# Editing a minibinder against a DUF397 domain-containing protein

The target was a DUF397 domain-containing protein from Actinomycetes.

Target sequence: MQDFTNGMPAGLITTPWVKSRLSEANGQCVELTRPREGYIAVRNSTDPEGPALLFTAAELAAFLDGAKNGEFDFFTAAPSAAN

Starting binder sequence: SALSEEEQRRIRKRIIPLLREHAKGLPPEKRERFLKLVDLMQSEVEKGKLGMAMFPMYMALLRRESGSRALVRRVARVAFSQ

All structures and binding outcomes were computed predictions, not measurements.

## Trial 1: leucine in place of Met52

Leucine in place of Met52 left the binder's predicted potency about the same. This loop methionine had only grazed target Phe75, whereas leucine rested against both Phe75 and Ala25. The closer fit brought no clear benefit, so the starting design remained the current lead.

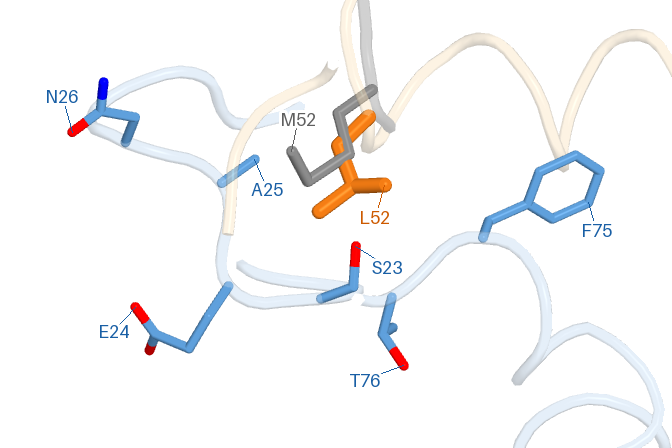
Leucine (orange) in place of binder Met52 (gray), with target residues including Ala25 and Phe75 in blue. Dashes in these pictures mark polar contacts in a single prediction; the text follows the consensus of the predictions, so the two can differ.

## Trial 2: arginine in place of Met52, methionine in place of Ala53

The variant with arginine in place of Met52 and methionine in place of Ala53 was predicted to be the stronger binder, and became the current lead. Arg52 lay against target Gln28. In helix 3, Met53 kept alanine's contact with target Val30 and exchanged Cys29 for Phe63. A longer nonpolar side chain may have filled this hydrophobic patch better, although neither edit was tested alone.

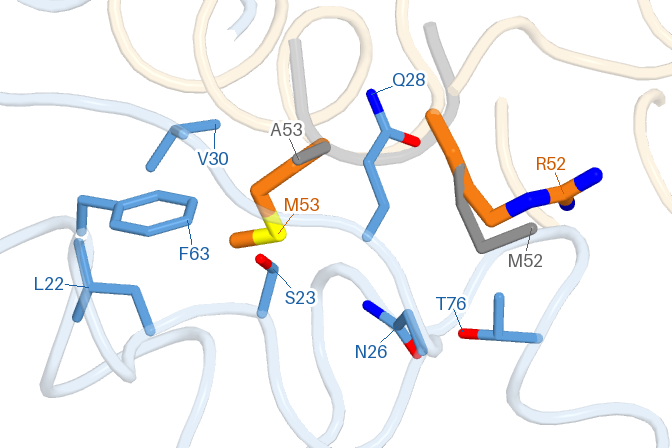
Arginine in place of binder Met52 and methionine in place of Ala53, with target Gln28, Val30 and Phe63.

## Trial 3: histidine in place of Lys36, arginine in place of Phe80

Histidine in place of Lys36 and arginine in place of Phe80 made the modelled binder stickier, and both were carried forward. In helix 2, Lys36 had brushed target Thr5 and Asn6, while histidine hydrogen-bonded to the Asn6 backbone. In helix 4, arginine traded packing against target Ala77 and Ala78 for a hydrogen bond to the Asp73 backbone. Either bond could have helped anchor the binder.

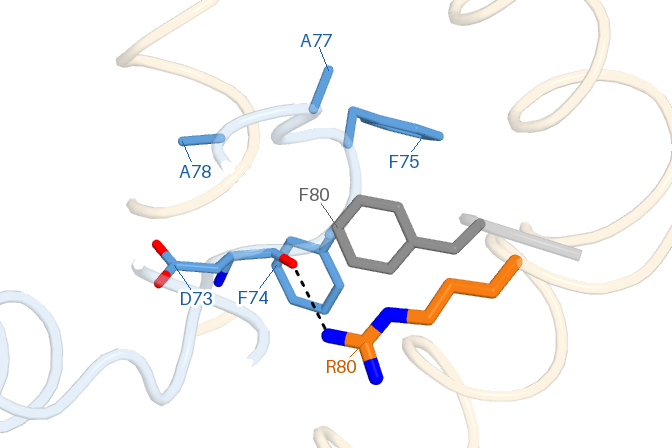
Arginine in place of binder Phe80, with target Asp73, Ala77 and Ala78.

## Trial 4: isoleucine in place of Ala79

Isoleucine in place of Ala79 had essentially no computed effect on binding and was not kept. Both side chains met target Phe74 and Phe75 from helix 4, so the added bulk found no new partner.

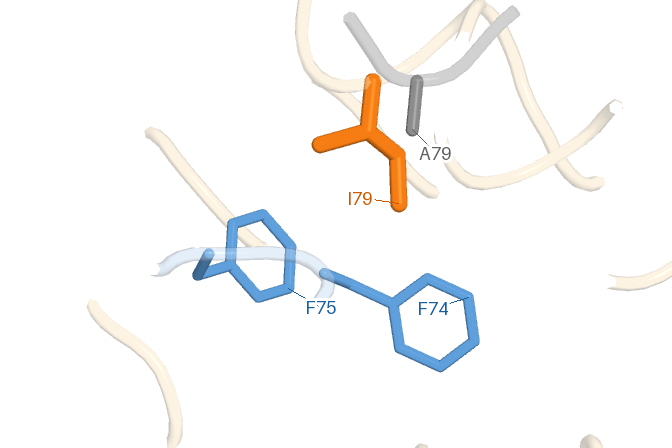
Isoleucine in place of binder Ala79, with target Phe74 and Phe75.

## Trial 5: isoleucine in place of Met57

With isoleucine in place of Met57, the binder was predicted to associate less readily than the current lead. From helix 3, methionine had reached target Leu22, Val42, Phe55 and Phe63. Isoleucine kept the aromatic partners but exchanged the others for Val30 and Leu53. The pocket apparently suited a long, flexible side chain better than a branched one.

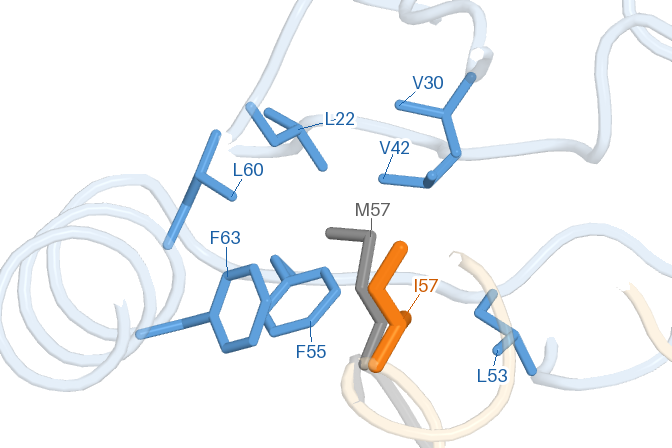
Isoleucine in place of binder Met57, with target Leu22, Val30, Val42, Leu53, Phe55 and Phe63.

## Trial 6: tyrosine in place of Leu40, tryptophan in place of Phe55

When the binder received tyrosine in place of Leu40 and tryptophan in place of Phe55, predicted binding weakened greatly. In the current lead, Leu40 in helix 2 sat against target Gly7, and binder Phe55 in helix 3 against target Phe74 and Phe75. The variant could not be placed reliably, so crowding by either larger side chain was only a possible explanation.

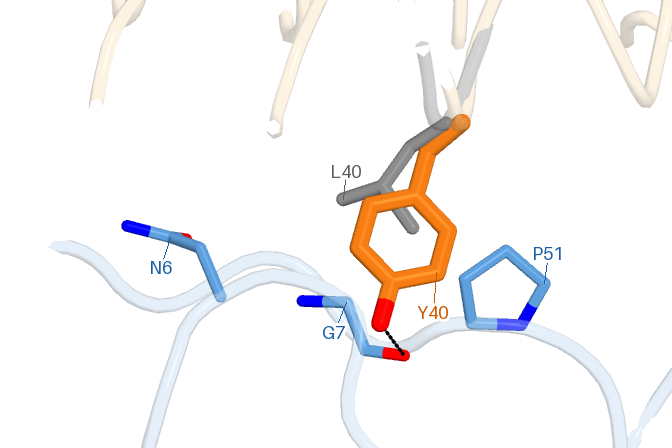
Tyrosine in place of binder Leu40, with target Asn6, Gly7 and Pro51.

## Trial 7: phenylalanine in place of Lys49, alanine in place of Arg64

Phenylalanine in place of Lys49 and alanine in place of Arg64 left expected potency about level, and the pair was set aside. The loop lysine's salt bridge to target Asp47 gave way to a faint contact with Asn44. In helix 3, alanine settled against target Glu59, which arginine had only skimmed. A loss at one position may have masked a gain at the other.

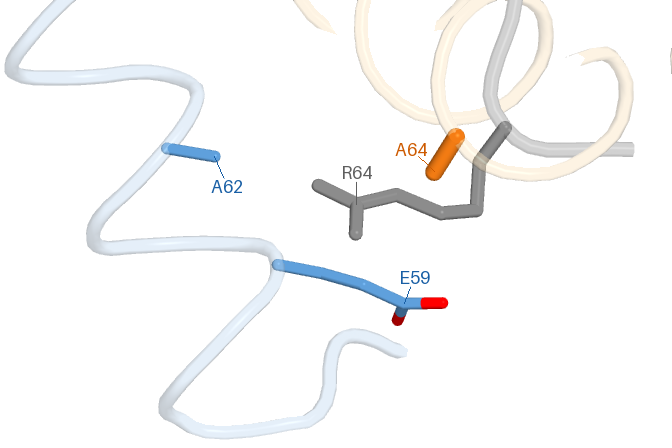
Alanine in place of binder Arg64, with target Glu59 and Ala62.

## Trial 8: arginine in place of Glu7, tryptophan in place of Tyr58

Built from the current lead, the variant with arginine in place of Glu7 and tryptophan in place of Tyr58 was a far weaker predicted binder. In helix 1, position 7 left target Phe75 to touch Pro79 and hydrogen-bond to the Ala77 backbone. In helix 3, tryptophan kept target Leu53 and added Pro51. Elsewhere the binder lost Ile11's packing, His36's hydrogen bond and Lys49's salt bridge, suggesting that new contacts had displaced more useful ones.

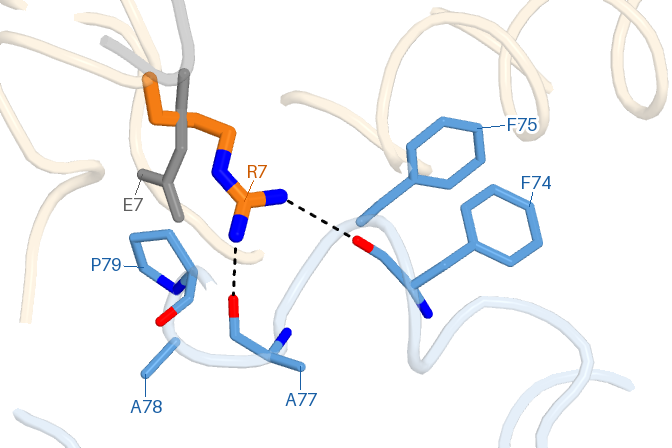
Arginine in place of binder Glu7, with target Phe75, Ala77 and Pro79.

## Trial 9: proline in place of Phe55

Proline in place of binder Phe55 made the design far less sticky in the prediction, and was discarded. Proline still touched target Phe75 but no longer Phe74, and binder Met53 and Met57 both lost target Leu22. Lacking an aromatic ring and a backbone amide hydrogen, proline may have both reduced packing and distorted helix 3.

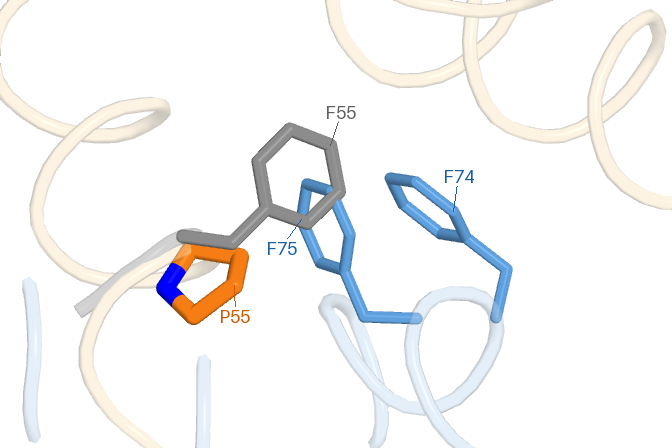
Proline in place of binder Phe55, with target Phe74 and Phe75.

## Trial 10: methionine in place of Glu44, asparagine in place of Met53

The computed effect of methionine in place of Glu44 and asparagine in place of Met53 was roughly neutral, and neither was retained. In helix 2, Met44 stayed against target Pro51 while removing a negative charge near Asp47. Met53 lay against target Leu22, Ser23 and Gln28 in the current lead, whereas asparagine met Gln28 and Val30. Relief of repulsion may have offset poorer hydrophobic packing.

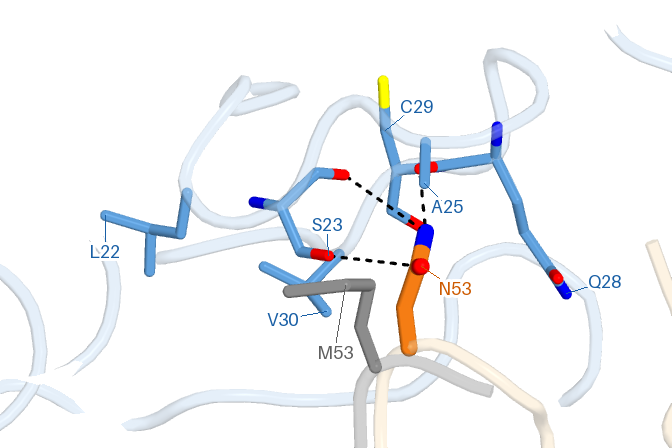
Asparagine in place of binder Met53, with target Leu22, Ser23, Gln28 and Val30.

## Trial 11: lysine in place of Arg64, phenylalanine in place of Arg80

With lysine in place of Arg64 and phenylalanine in place of Arg80, the binder was expected to associate about as readily as the current lead, which stood. Lysine formed a salt bridge with target Glu59. Phenylalanine gave up the hydrogen bond to target Asp73 and lay along Ala77, Ala78 and Pro79. These changes either cancelled or mattered little.

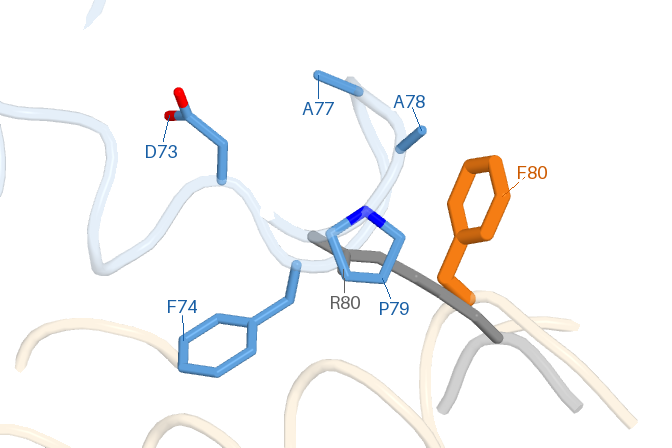
Phenylalanine in place of binder Arg80, with target Asp73, Ala77, Ala78 and Pro79.

## Trial 12: asparagine in place of Met54, lysine in place of Ala79

Introducing asparagine in place of Met54 and lysine in place of Ala79 sharply weakened predicted binding. Met54 in helix 3 had nestled against target Arg43, Asn44 and Leu53, and Ala79 against target Phe74 and Phe75. The variant had no dependable bound structure. Both edits put polar groups where nonpolar ones had packed, so either could have been responsible.

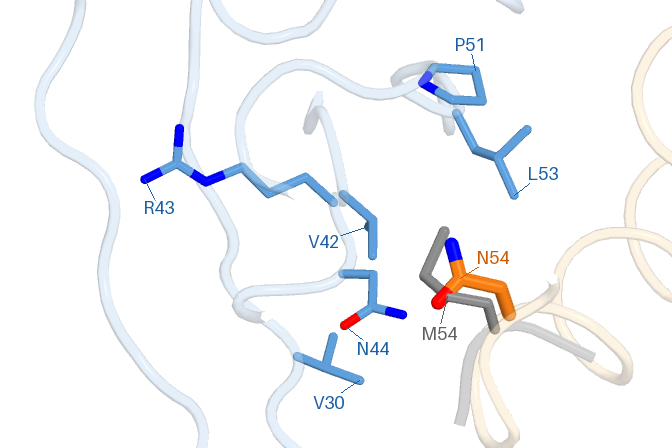
Asparagine in place of binder Met54, with target Arg43, Asn44 and Leu53.

## Trial 13: histidine in place of Arg64, phenylalanine in place of Ala79

Histidine in place of Arg64 and phenylalanine in place of Ala79 rendered the modelled binder neither more nor less potent, and were not adopted. Histidine leaned on target Glu59, and phenylalanine kept alanine's partners, target Phe74 and Phe75. Target Phe75 gained binder Pro56 but lost Glu7 and Ile11, suggesting that packing had merely been redistributed.

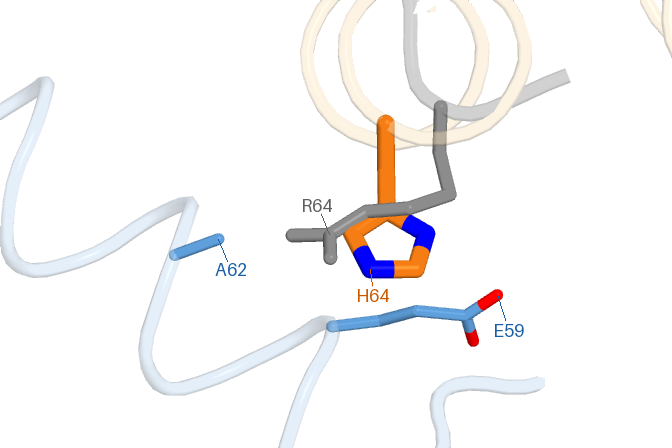
Histidine in place of binder Arg64, with target Glu59 and Ala62.

## Trial 14: isoleucine in place of Ser1

The variant with isoleucine in place of Ser1 was predicted to be a weaker binder than the current lead. The terminal serine had scarcely reached target Thr46, and isoleucine made similarly faint contact with Asn26, Asn44 and Thr46. These contacts did not explain the decline.

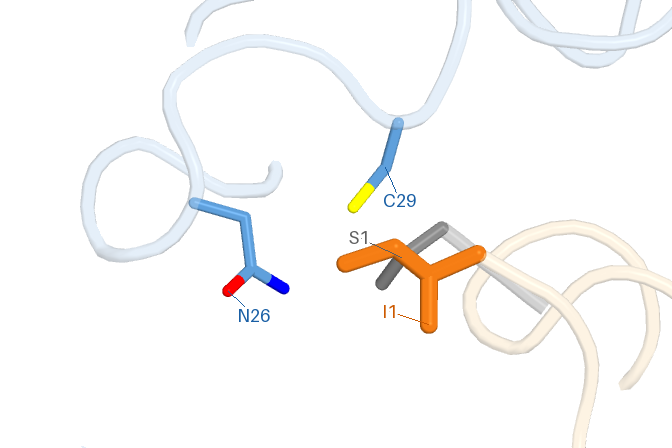
Isoleucine in place of binder Ser1, with target Asn26 and Cys29.

## Trial 15: leucine in place of Ala79

Leucine in place of Ala79 left the binder's computed stickiness about the same and was not kept. Like alanine, isoleucine and phenylalanine, it rested on target Phe74 and Phe75. The position seemed to tolerate nonpolar bulk without rewarding it.

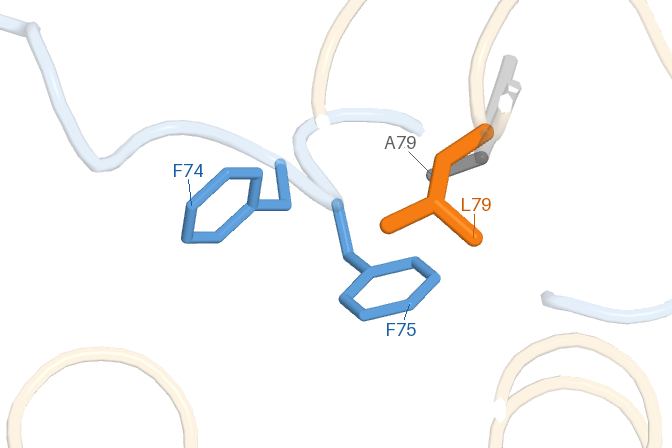
Leucine in place of binder Ala79, with target Phe74 and Phe75.

## Trial 16: alanine in place of Arg64

On its own, alanine in place of Arg64 had a favorable predicted effect on binding and entered the current lead. Arginine had grazed target Glu59 and Ala62, and alanine hardly met Glu59. However, neighboring binder Arg63 gained a hydrogen bond to the target's Ala62 backbone and packing against Phe72. Removing a long, charged side chain may have let its neighbor settle. By comparison, phenylalanine at position 49 had probably cancelled this benefit in trial 7.

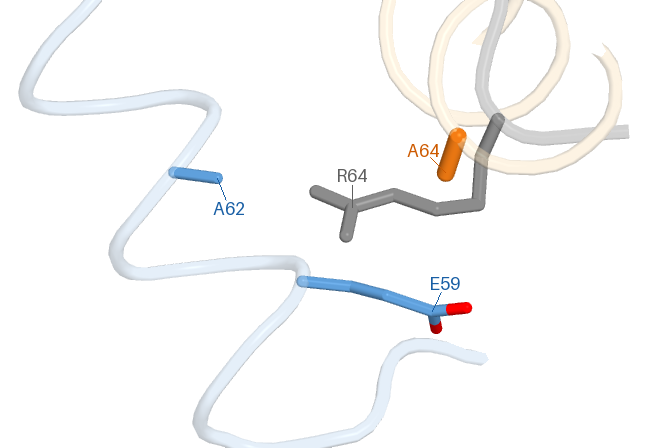
Alanine in place of binder Arg64, with target Glu59 and Ala62.

## Trial 17: aspartate in place of Glu44, phenylalanine in place of Leu61

With aspartate in place of Glu44 and phenylalanine in place of Leu61, the binder was predicted to associate far less readily than the current lead. Aspartate preserved both the contact with target Pro51 and the like charge near Asp47. In helix 3, phenylalanine kept target Leu53 and Phe55 but exchanged Glu59 for Asn6 and Leu54. Binder Arg63 lost its newly gained contacts. The ring may have shifted the helix, though its effect was not isolated.

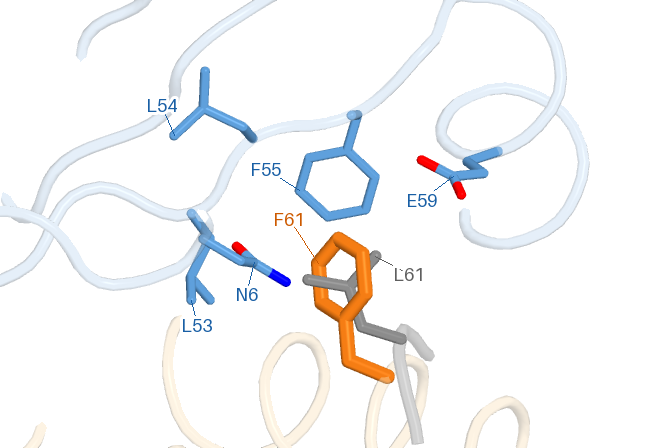
Phenylalanine in place of binder Leu61, with target Asn6, Leu53, Leu54, Phe55 and Glu59.

## Trial 18: alanine in place of Arg63, phenylalanine in place of Arg80

When alanine in place of Arg63 and phenylalanine in place of Arg80 were introduced, expected binding stayed about the same, and the current lead stood. Neither new residue held a steady contact, forfeiting hydrogen bonds to target Ala62 and Asp73, a salt bridge to Glu71 and packing against Phe72. A new salt bridge from binder Arg69 to target Asp65 may have compensated, or the lost contacts may have contributed little.

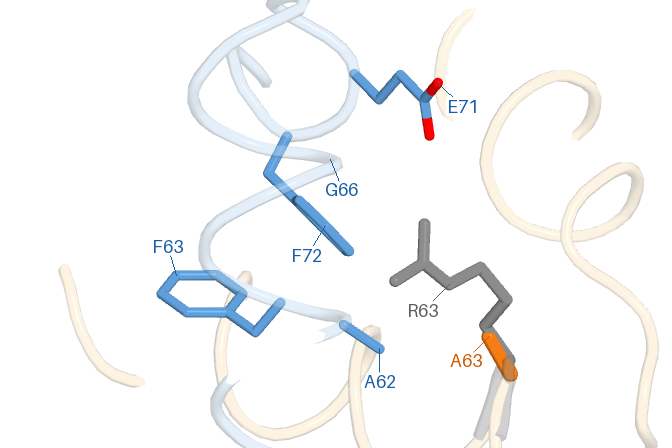
Alanine in place of binder Arg63, with target Ala62, Glu71 and Phe72.

## Trial 19: glutamine in place of Met57, phenylalanine in place of Tyr58

Glutamine in place of Met57 and phenylalanine in place of Tyr58 lowered the binder's predicted potency and were dropped. Phenylalanine retained tyrosine's contact with target Leu53. Glutamine lost target Leu22 and brought a polar amide among Val42, Phe55 and Phe63. Burying that amide was a plausible cost, but the missing tyrosine hydroxyl could also have mattered.

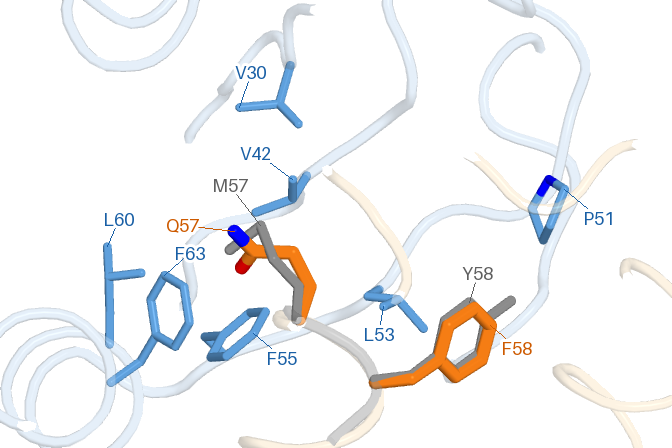
Glutamine in place of binder Met57 and phenylalanine in place of Tyr58, with target Val42, Leu53, Phe55 and Phe63.

## The final design

The best design came from trial 16. It carried histidine in place of Lys36, arginine in place of Met52, methionine in place of Ala53, alanine in place of Arg64 and arginine in place of Phe80. Its interface was confidently modelled, and its predicted binding was far better than that of the start.

Final binder sequence: SALSEEEQRRIRKRIIPLLREHAKGLPPEKRERFLHLVDLMQSEVEKGKLGRMMFPMYMALLRAESGSRALVRRVARVARSQ

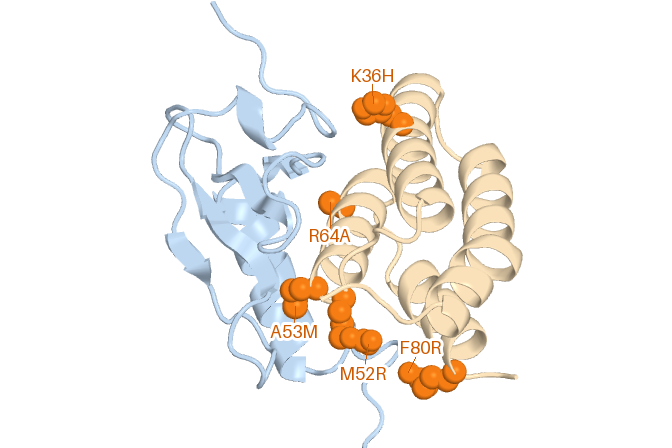
The final complex, with the target pale blue, the binder pale orange and side chains that differ from the start as orange spheres.

## What this target wants from a binder

The predictions favored a largely nonpolar helix 3 at the center of the interface. Binder Met53, Met54, Met57, Tyr58 and Leu61 covered the target surface around Val30, Val42, Leu53, Phe55 and Phe63. Binder Phe55, Pro56, Met59 and Ala60, supported by helices 1 and 4, engaged the target's aromatic loop at Phe72, Phe74 and Phe75. Single edits gave the clearest support to flexible methionine at binder position 57, phenylalanine over proline at 55, and alanine over arginine at 64. Position 79 accepted nonpolar side chains of several sizes.

Around this core, the favored binder carried Arg52 and made hydrogen bonds to the target backbone through His36, Arg63 and Arg80. Their separate contributions were unresolved, and the last two could be replaced together at little predicted cost.

The predictions argued against proline at binder position 55 and isoleucine at 57 or, for unclear reasons, at 1. Paired edits also cautioned, less conclusively, against polar side chains at 54, 57 and 79 and bulkier aromatic ones at 40, 55, 58 and 61.